# A nanobody against a DUF4390 protein, swap by swap

The starting design is a 125-residue nanobody set against a DUF4390 domain-containing protein from Methylococcaceae, mainly through its CDR2 and CDR3 loops.

Target, possibly one domain of the protein: MIPRWTRWLLPLALCHGLQGRAAEYGFRILDAQLVPVADQYALNADIDYRFSAPAIDALEHGVPLTVVIQFKIQRHRDYWLDETLLSESRRFFIHYHPLAKTYQIANESSGATRDFASLRALLDALGEIRGWRALPRAAFAPGREYWAGLAAKLDIEALPLPLRPLAYVSPGWYLGSPWFRWRVSG

Starting binder: QVQLVESGGGLVQAGGSLRLSCAASGRTSSIVAMGWFRQAPGKEREFVAAITWNGVDTYYADSVKGRFTISRDNAKNTVYLQMNSLKPEDTAVYYCAATNNIFGDLTDEGDYDYWGQGTQVTVSS

Predicted complex (target, then binder):
Amino acid sequence: MIPRWTRWLLPLALCHGLQGRAAEYGFRILDAQLVPVADQYALNADIDYRFSAPAIDALEHGVPLTVVIQFKIQRHRDYWLDETLLSESRRFFIHYHPLAKTYQIANESSGATRDFASLRALLDALGEIRGWRALPRAAFAPGREYWAGLAAKLDIEALPLPLRPLAYVSPGWYLGSPWFRWRVSG
Amino acid sequence: QVQLVESGGGLVQAGGSLRLSCAASGRTSSIVAMGWFRQAPGKEREFVAAITWNGVDTYYADSVKGRFTISRDNAKNTVYLQMNSLKPEDTAVYYCAATNNIFGDLTDEGDYDYWGQGTQVTVSS
Repeated sequence: MIPRWTRWLLPLALCHGLQGRAAEYGFRILDAQLVPVADQYALNADIDYRFSAPAIDALEHGVPLTVVIQFKIQRHRDYWLDETLLSESRRFFIHYHPLAKTYQIANESSGATRDFASLRALLDALGEIRGWRALPRAAFAPGREYWAGLAAKLDIEALPLPLRPLAYVSPGWYLGSPWFRWRVSG
Repeated sequence: QVQLVESGGGLVQAGGSLRLSCAASGRTSSIVAMGWFRQAPGKEREFVAAITWNGVDTYYADSVKGRFTISRDNAKNTVYLQMNSLKPEDTAVYYCAATNNIFGDLTDEGDYDYWGQGTQVTVSS
């Protein structure tokens, strides 16, 4: 007699095949939280970046790619629109250096750069957010409800002009994650 | 793990110059920026200057712009702070710092993971 739970193996096999296709590209927030660091709260997060074949091909042919990480914190208000306490985007340029055979992240605002031997190593590092300072701990009042949100996307408007129209009509260039939202206690 | 060693501190007369050095060793391949901070007696530590590891972008506190220059020697994993037109107000312990955090603000001491021991700079009137 086949157990009732074994009837789910067919969906599991279909999910495996679909997961193989779905796992080809797209950004996904795996986890995010605010942690206390001295007198501040800081964002820690894990982001799974999976670039599509056209994005990888463009990168390896010298097209710089821009990843945008969006982060916000809002205070809930019972009878009004939520108050935005923090809304920031950080932009990271990704570039391939064919002579050095290295991949580079550059932080747009700080100019800080880091080189990697592989795109996988670069994406793992870009996906491991640690110590992104957010707000003073005093900004969170006790007994108030706060929400945080995190998302990541590929900035199609940062592509070179000749590539941009093709990218707008091509699903492989829409790599952005859903918003990941979580409650933050004051 | 990164180790930082400062040198070049000392006593100098107002209007004089000093050059601080900071040698980085250990796992320096992960460093994205280095900077200088200073702490005068009875004051909080403050940002002075920072440079990205590739040497291209530099940042300065307003109080030192035009007088101090940060630079990097790629061959020696060493960052320099050239301090010209020194004033008695520049008297402090100067700390070298390094960060591997690509998400951080290079002017905020909280984003720096590695610190040197500090070197005394004293500017006499």

Numbering is sequential along each chain, with no antibody scheme applied. Every structure here, and every gain, loss or tie, is a computed estimate rather than a measurement.

The binder's CDR1 and CDR2 lie along target residues Ser109 to Arg114, where a loop runs into a strand. In CDR3, Ile102 and Phe103 meet a largely hydrophobic patch that includes target Ile105, Phe92, Leu126 and Ile129, while Asp111 forms a salt bridge with target Arg133. Each trial alters the parent, meaning the best design so far, and all swaps are in the binder.

## V32Y, N54Y and D57S

Val32 rests on target Ala112 and Arg114, Asn54 grazes target Thr113, and Asp57 brushes target Ser110 and Gly111. Are these swaps an upgrade?

No, they are a predicted downgrade, and the parent stays. Tyr32 hydrogen-bonds to target Asn107 and Ser110, while Tyr54 meets target Thr113 and Ser57 meets target Ser110. However, binder Tyr59 loses its bonds to the target backbone, so the added rings may displace CDR2.

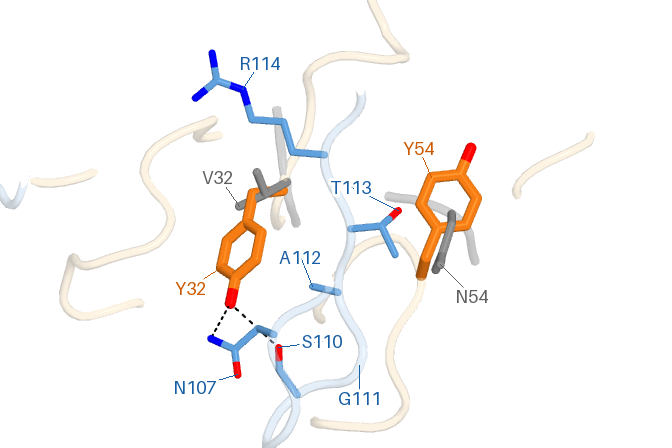
V32Y and N54Y near target Asn107 and Ser110 to Arg114, with old side chains in gray, new ones in orange and target residues in blue. Here and below, any dashes link polar atoms that lie close in one sampled model; the description keeps to bonds found in a majority of the models.

## V32A and L106V

Val32 covers target Ala112 and Arg114, and Leu106 leans on target Ser110. Would you keep this variant or drop it?

Drop it, since predicted binding suffers. Ala32 only skims the target and Val106 has no lasting contact. The shorter side chains probably cannot span the gap.

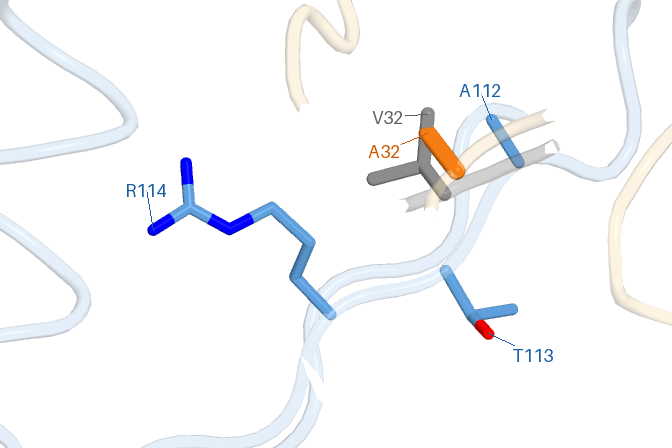
V32A beside target Ala112, Thr113 and Arg114.

## S30M, I102V and L106F

Ser30 grazes target Arg114, and Leu106 touches target Ser110. Ile102 sits against target Ile105, its backbone bonded to target Asn107. Do these swaps tend to improve or spoil binding?

They spoil it badly in the prediction, so the parent stands. No reliable placement of the binder emerges, leaving no contacts to explain the loss or single out a swap.

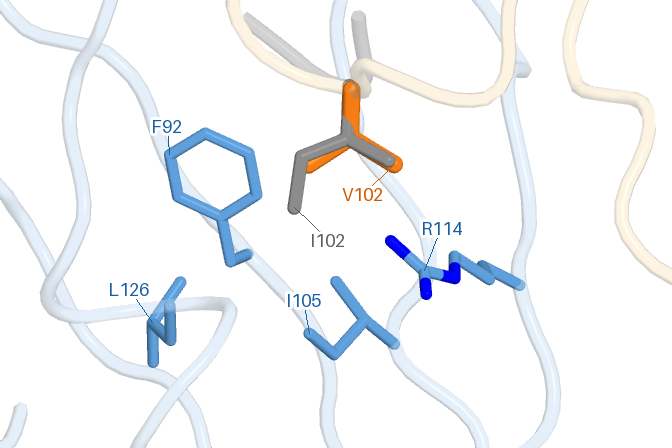
I102V with target Phe92, Ile105, Arg114 and Leu126.

## Y59N and F103K

Tyr59, in CDR2, hydrogen-bonds to the backbone of target Ser109 and Ser110. Phe103 nestles among target Phe92, Leu126, Glu128, Ile129 and Trp132, its backbone bonded to target Arg90. What happens to binding with these swaps?

Predicted binding is roughly unchanged, and the parent stays. Asn59 loses steady contact. Lys103 still lies against target Phe92, Leu126 and Ile129, and bonds to the backbone of target Ala125 and Glu128. Lysine's hydrocarbon stem plausibly stands in for the ring, though opposing effects could be cancelling.

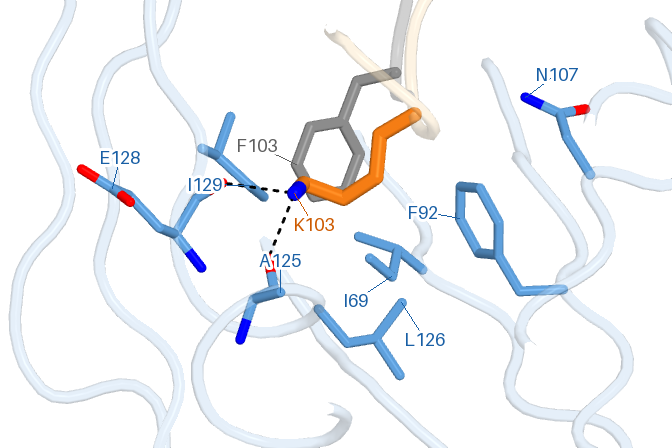
F103K among target Ile69, Phe92, Asn107, Ala125, Leu126, Glu128 and Ile129.

## D57R, D108S and E109L

Asp57 brushes target Ser110 and Gly111. In CDR3, Asp108 grazes target Arg133 and Glu109 has no regular partner. Does this variant weaken or strengthen the association?

It is predicted to strengthen it, and becomes the parent. Arg57 hydrogen-bonds to the backbone of target Glu108 and Ser109 and lies along Ser110 and Gly111, while binder Ser108 and Leu109 add little contact. A long, positive hydrogen-bond donor should suit that loop's carbonyls and nearby acid, although no variant isolates arginine's share.

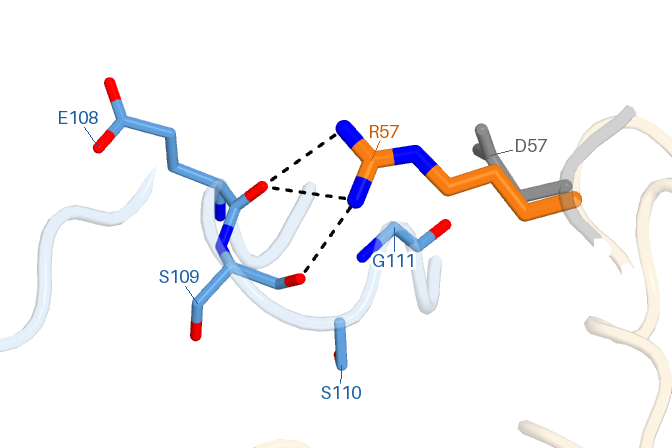
D57R beside target Glu108, Ser109, Ser110 and Gly111.

## N54S, Y59L and D111N

Asn54 skims target Gly111 and Thr113, Tyr59 bonds to the backbone of target Ser110, and Asp111 now only grazes target Arg133. What outcome would you anticipate?

A large decline is predicted, and the swaps are dropped. Ser54 and Asn111 make only glancing contact, Leu59 falls away, and binder Arg57 loses its bond to target Glu108. CDR2 may be loosening, but losing Tyr59 was tolerated alongside F103K, so that loss is an incomplete explanation.

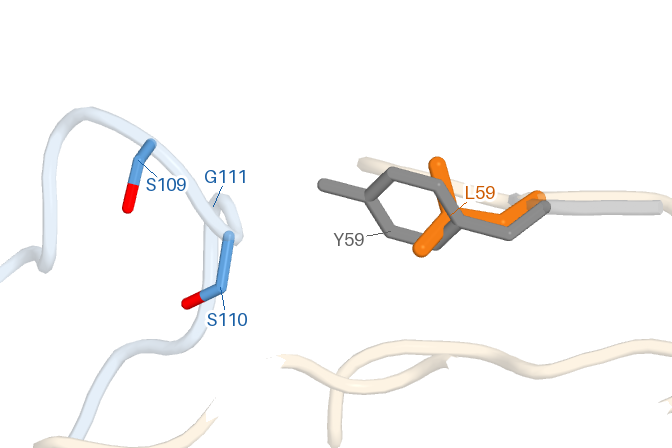
Y59L near target Ser109, Ser110 and Gly111.

## I102P

Ile102 presses against target Ile105, with a backbone bond to target Asn107. Is proline an upgrade?

No, it is a steep predicted downgrade, and isoleucine stays. Pro102 keeps those contacts and adds target Ala112 and Arg114. Its neighbors shift, however: binder Asn101 loses a bond to target Arg130, and binder Phe103 leaves target Ile129. Proline's rigid ring may bend CDR3 out of its preferred shape.

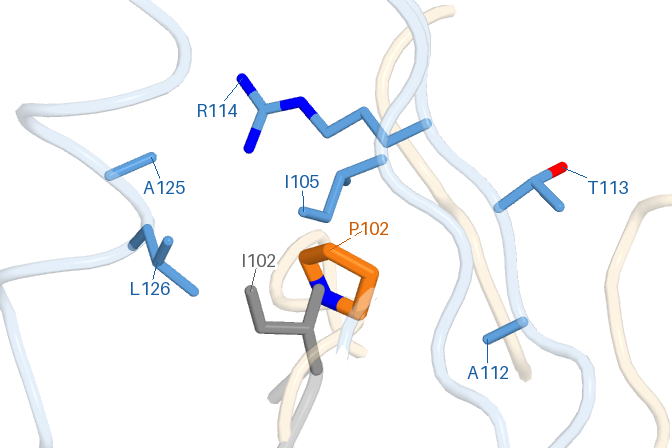
I102P with target Ile105, Ala112, Thr113, Arg114, Ala125 and Leu126.

## F103Y and G110Q

Phe103 occupies the patch around target Phe92, Leu126 and Ile129, while Gly110 just reaches target Arg133. Would you keep or drop this pair?

Keep it: predicted binding improves, making this the parent. Tyr103 retains the ring's contacts, adds target Ile69 and bonds to the backbone of target Leu126. Gln110 meets target Val37. Elsewhere, binder Asn54, Asn100 and Ser108 gain hydrogen bonds to target Gly111, Arg114 and Arg133, respectively. The benefit may come from this wider resettling, and neither swap can claim it alone.

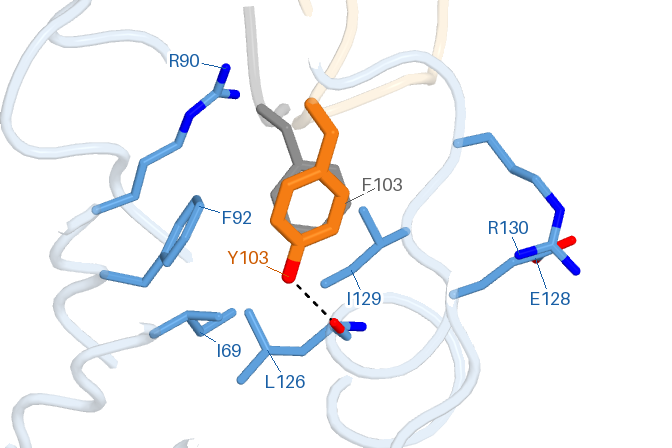
F103Y among target Ile69, Arg90, Phe92, Leu126, Glu128, Ile129 and Arg130.

## S29T

Ser29, in CDR1, lightly touches target Arg114 and Asp115. Does threonine tend to improve or spoil binding?

It seems to do neither in the prediction, so serine stays. Thr29 only brushes target Asp115, and an extra methyl group at the rim probably has little to press against.

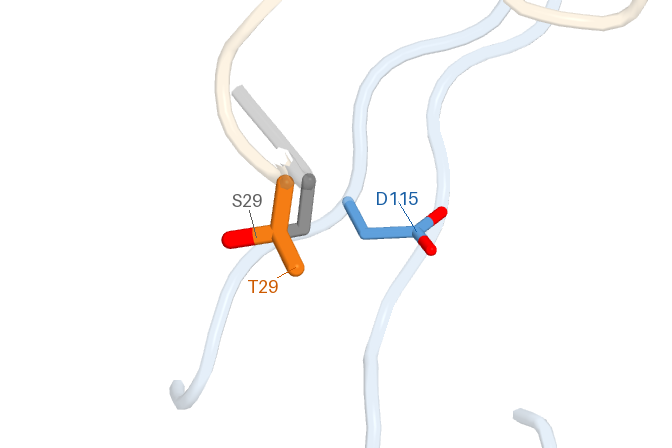
S29T beside target Asp115.

## Y103L

Tyr103 spreads across the hydrophobic patch from target Ile69 to Trp132 and bonds to the backbone of target Leu126. What happens to binding with leucine?

It is predicted to improve, and Leu103 joins the parent. Leucine touches less, keeping target Phe92, Leu126 and Ile129 and the backbone bond to target Arg90. Meanwhile, binder Arg57 regains its bond to target Glu108. The patch evidently needs no ring, and a compact side chain may let CDR2 settle closer.

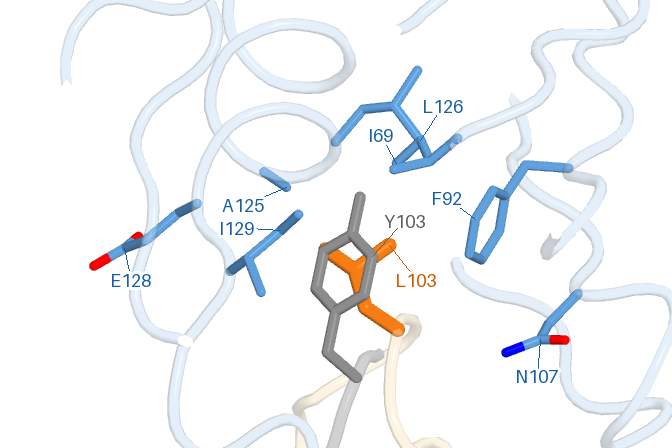
Y103L among target Ile69, Phe92, Asn107, Ala125, Leu126, Glu128 and Ile129.

## I102W

Ile102 now fits against target Ile105, Ala112, Thr113 and Arg114, still bonded to target Asn107. Does tryptophan weaken or strengthen the association?

It weakens the predicted association sharply and is discarded. The binder has no dependable position on the target, so contacts offer no explanation. The bulky indole may simply not fit.

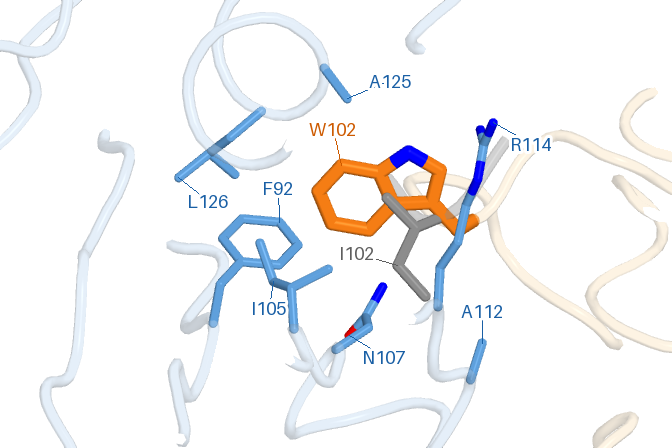
I102W with target Phe92, Ile105, Asn107, Ala112, Arg114, Ala125 and Leu126.

## I102L, L106M and T107N

Ile102 sits between target Ile105 and the Ala112 to Arg114 strand. Leu106 rests on target Ser110, and Thr107 grazes target Arg133. What would you expect from these swaps?

Predicted binding falls steeply, and the parent is retained. Leu102 and Met106 keep the same partners, and only Asn107 loses its faint contact, so the contacts do not account for the drop. Isoleucine's exact shape may matter, but the other swaps could contribute.

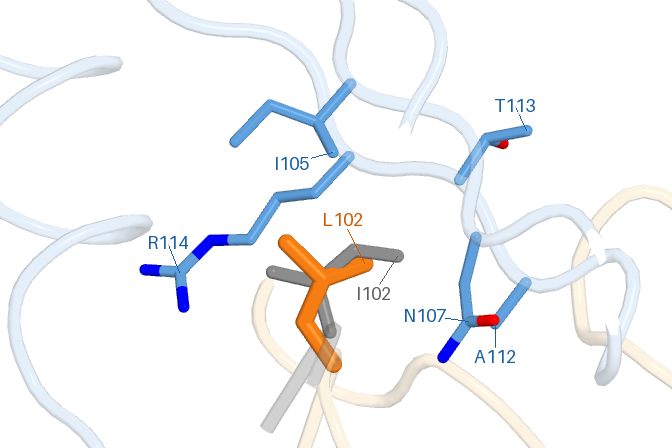
I102L with target Ile105, Asn107, Ala112, Thr113 and Arg114.

## T52A and G104L

Thr52, in CDR2, lies against target Ala112, and Gly104, in CDR3, skims target Asn107 and Ser110. Is this pair an upgrade?

No, it is a predicted downgrade and is set aside. Ala52 still meets target Ala112, while Leu104 reaches target Trp132 and forms a backbone bond to target Asn107. The added contacts leave the loss unexplained, though CDR3 may need glycine's flexibility.

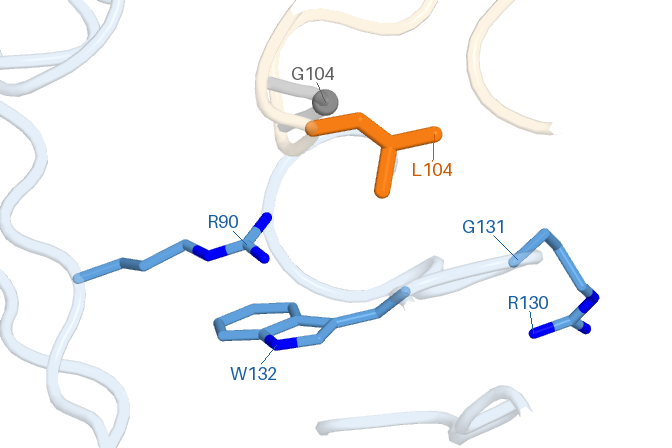
G104L near target Arg90, Arg130, Gly131 and Trp132.

## T52H and N54H

Thr52 touches target Ala112, and Asn54 hydrogen-bonds to target Thr113 and the backbone of Gly111. Would you keep or drop the histidines?

Drop them, because predicted binding suffers greatly. His52 bonds to the backbone of target Ser110, but His54 loses the asparagine's bonds, and binder Arg57 lets go of target Glu108 and Ser109. The rings probably crowd a closely fitted stretch of CDR2.

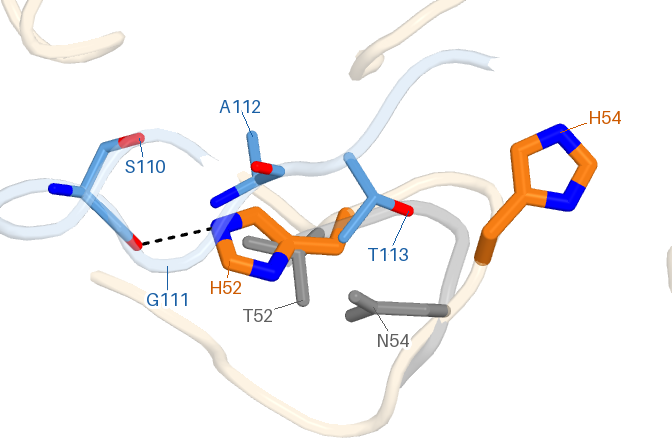
T52H and N54H beside target Ser110, Gly111, Ala112 and Thr113.

## S30T

Ser30, in CDR1, makes glancing contact with target Arg114. Does threonine tend to help or harm binding?

Neither, by prediction, so the parent stays. Thr30 grazes the same residue, suggesting that a small polar replacement matters little at this edge.

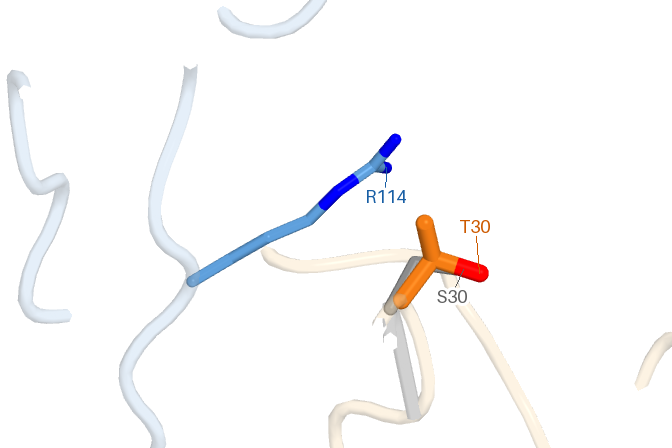
S30T beside target Arg114.

## The resulting design

The best design carries D57R, F103L, D108S, E109L and G110Q. It is predicted to bind far better than the start, with a confidently modelled interface.

Final binder: QVQLVESGGGLVQAGGSLRLSCAASGRTSSIVAMGWFRQAPGKEREFVAAITWNGVRTYYADSVKGRFTISRDNAKNTVYLQMNSLKPEDTAVYYCAATNNILGDLTSLQDYDYWGQGTQVTVSS

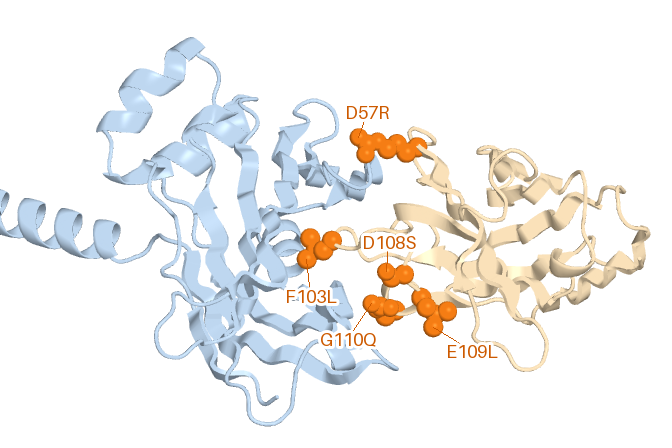
The final complex, with the target in pale blue, the binder in pale orange and side chains that differ from the start as orange spheres.

## What this target wants

The predictions favor a compact hydrophobic pair in CDR3. Ile102 fits against target Ile105 and the Ala112 to Arg114 strand, and every variant replacing it fares far worse, though only proline and tryptophan are tested alone. Position 103 is more tolerant, with leucine preferred to tyrosine against target Phe92, Leu126 and Ile129. These binder residues also make backbone bonds to target Asn107 and Arg90.

In CDR2, the predictions favor side chains that hydrogen-bond to the target's exposed backbone: Arg57 to Glu108 and Ser109, Tyr59 to Ser110, and Asn54 to Gly111. In the final model, binder Asp105 forms a salt bridge with target Arg133 and binder Ser108 hydrogen-bonds to it, while binder Gln110 bonds to target Gly131.

The predictions argue against rings at binder positions 52 and 54, shortening Val32 and Leu106 together, and pairing a bulky 104 with a smaller 52, all on evidence from combined swaps. Positions 29 and 30 accept serine or threonine. Throughout, a close fit that preserves neighboring bonds appears to count for more than added contacts.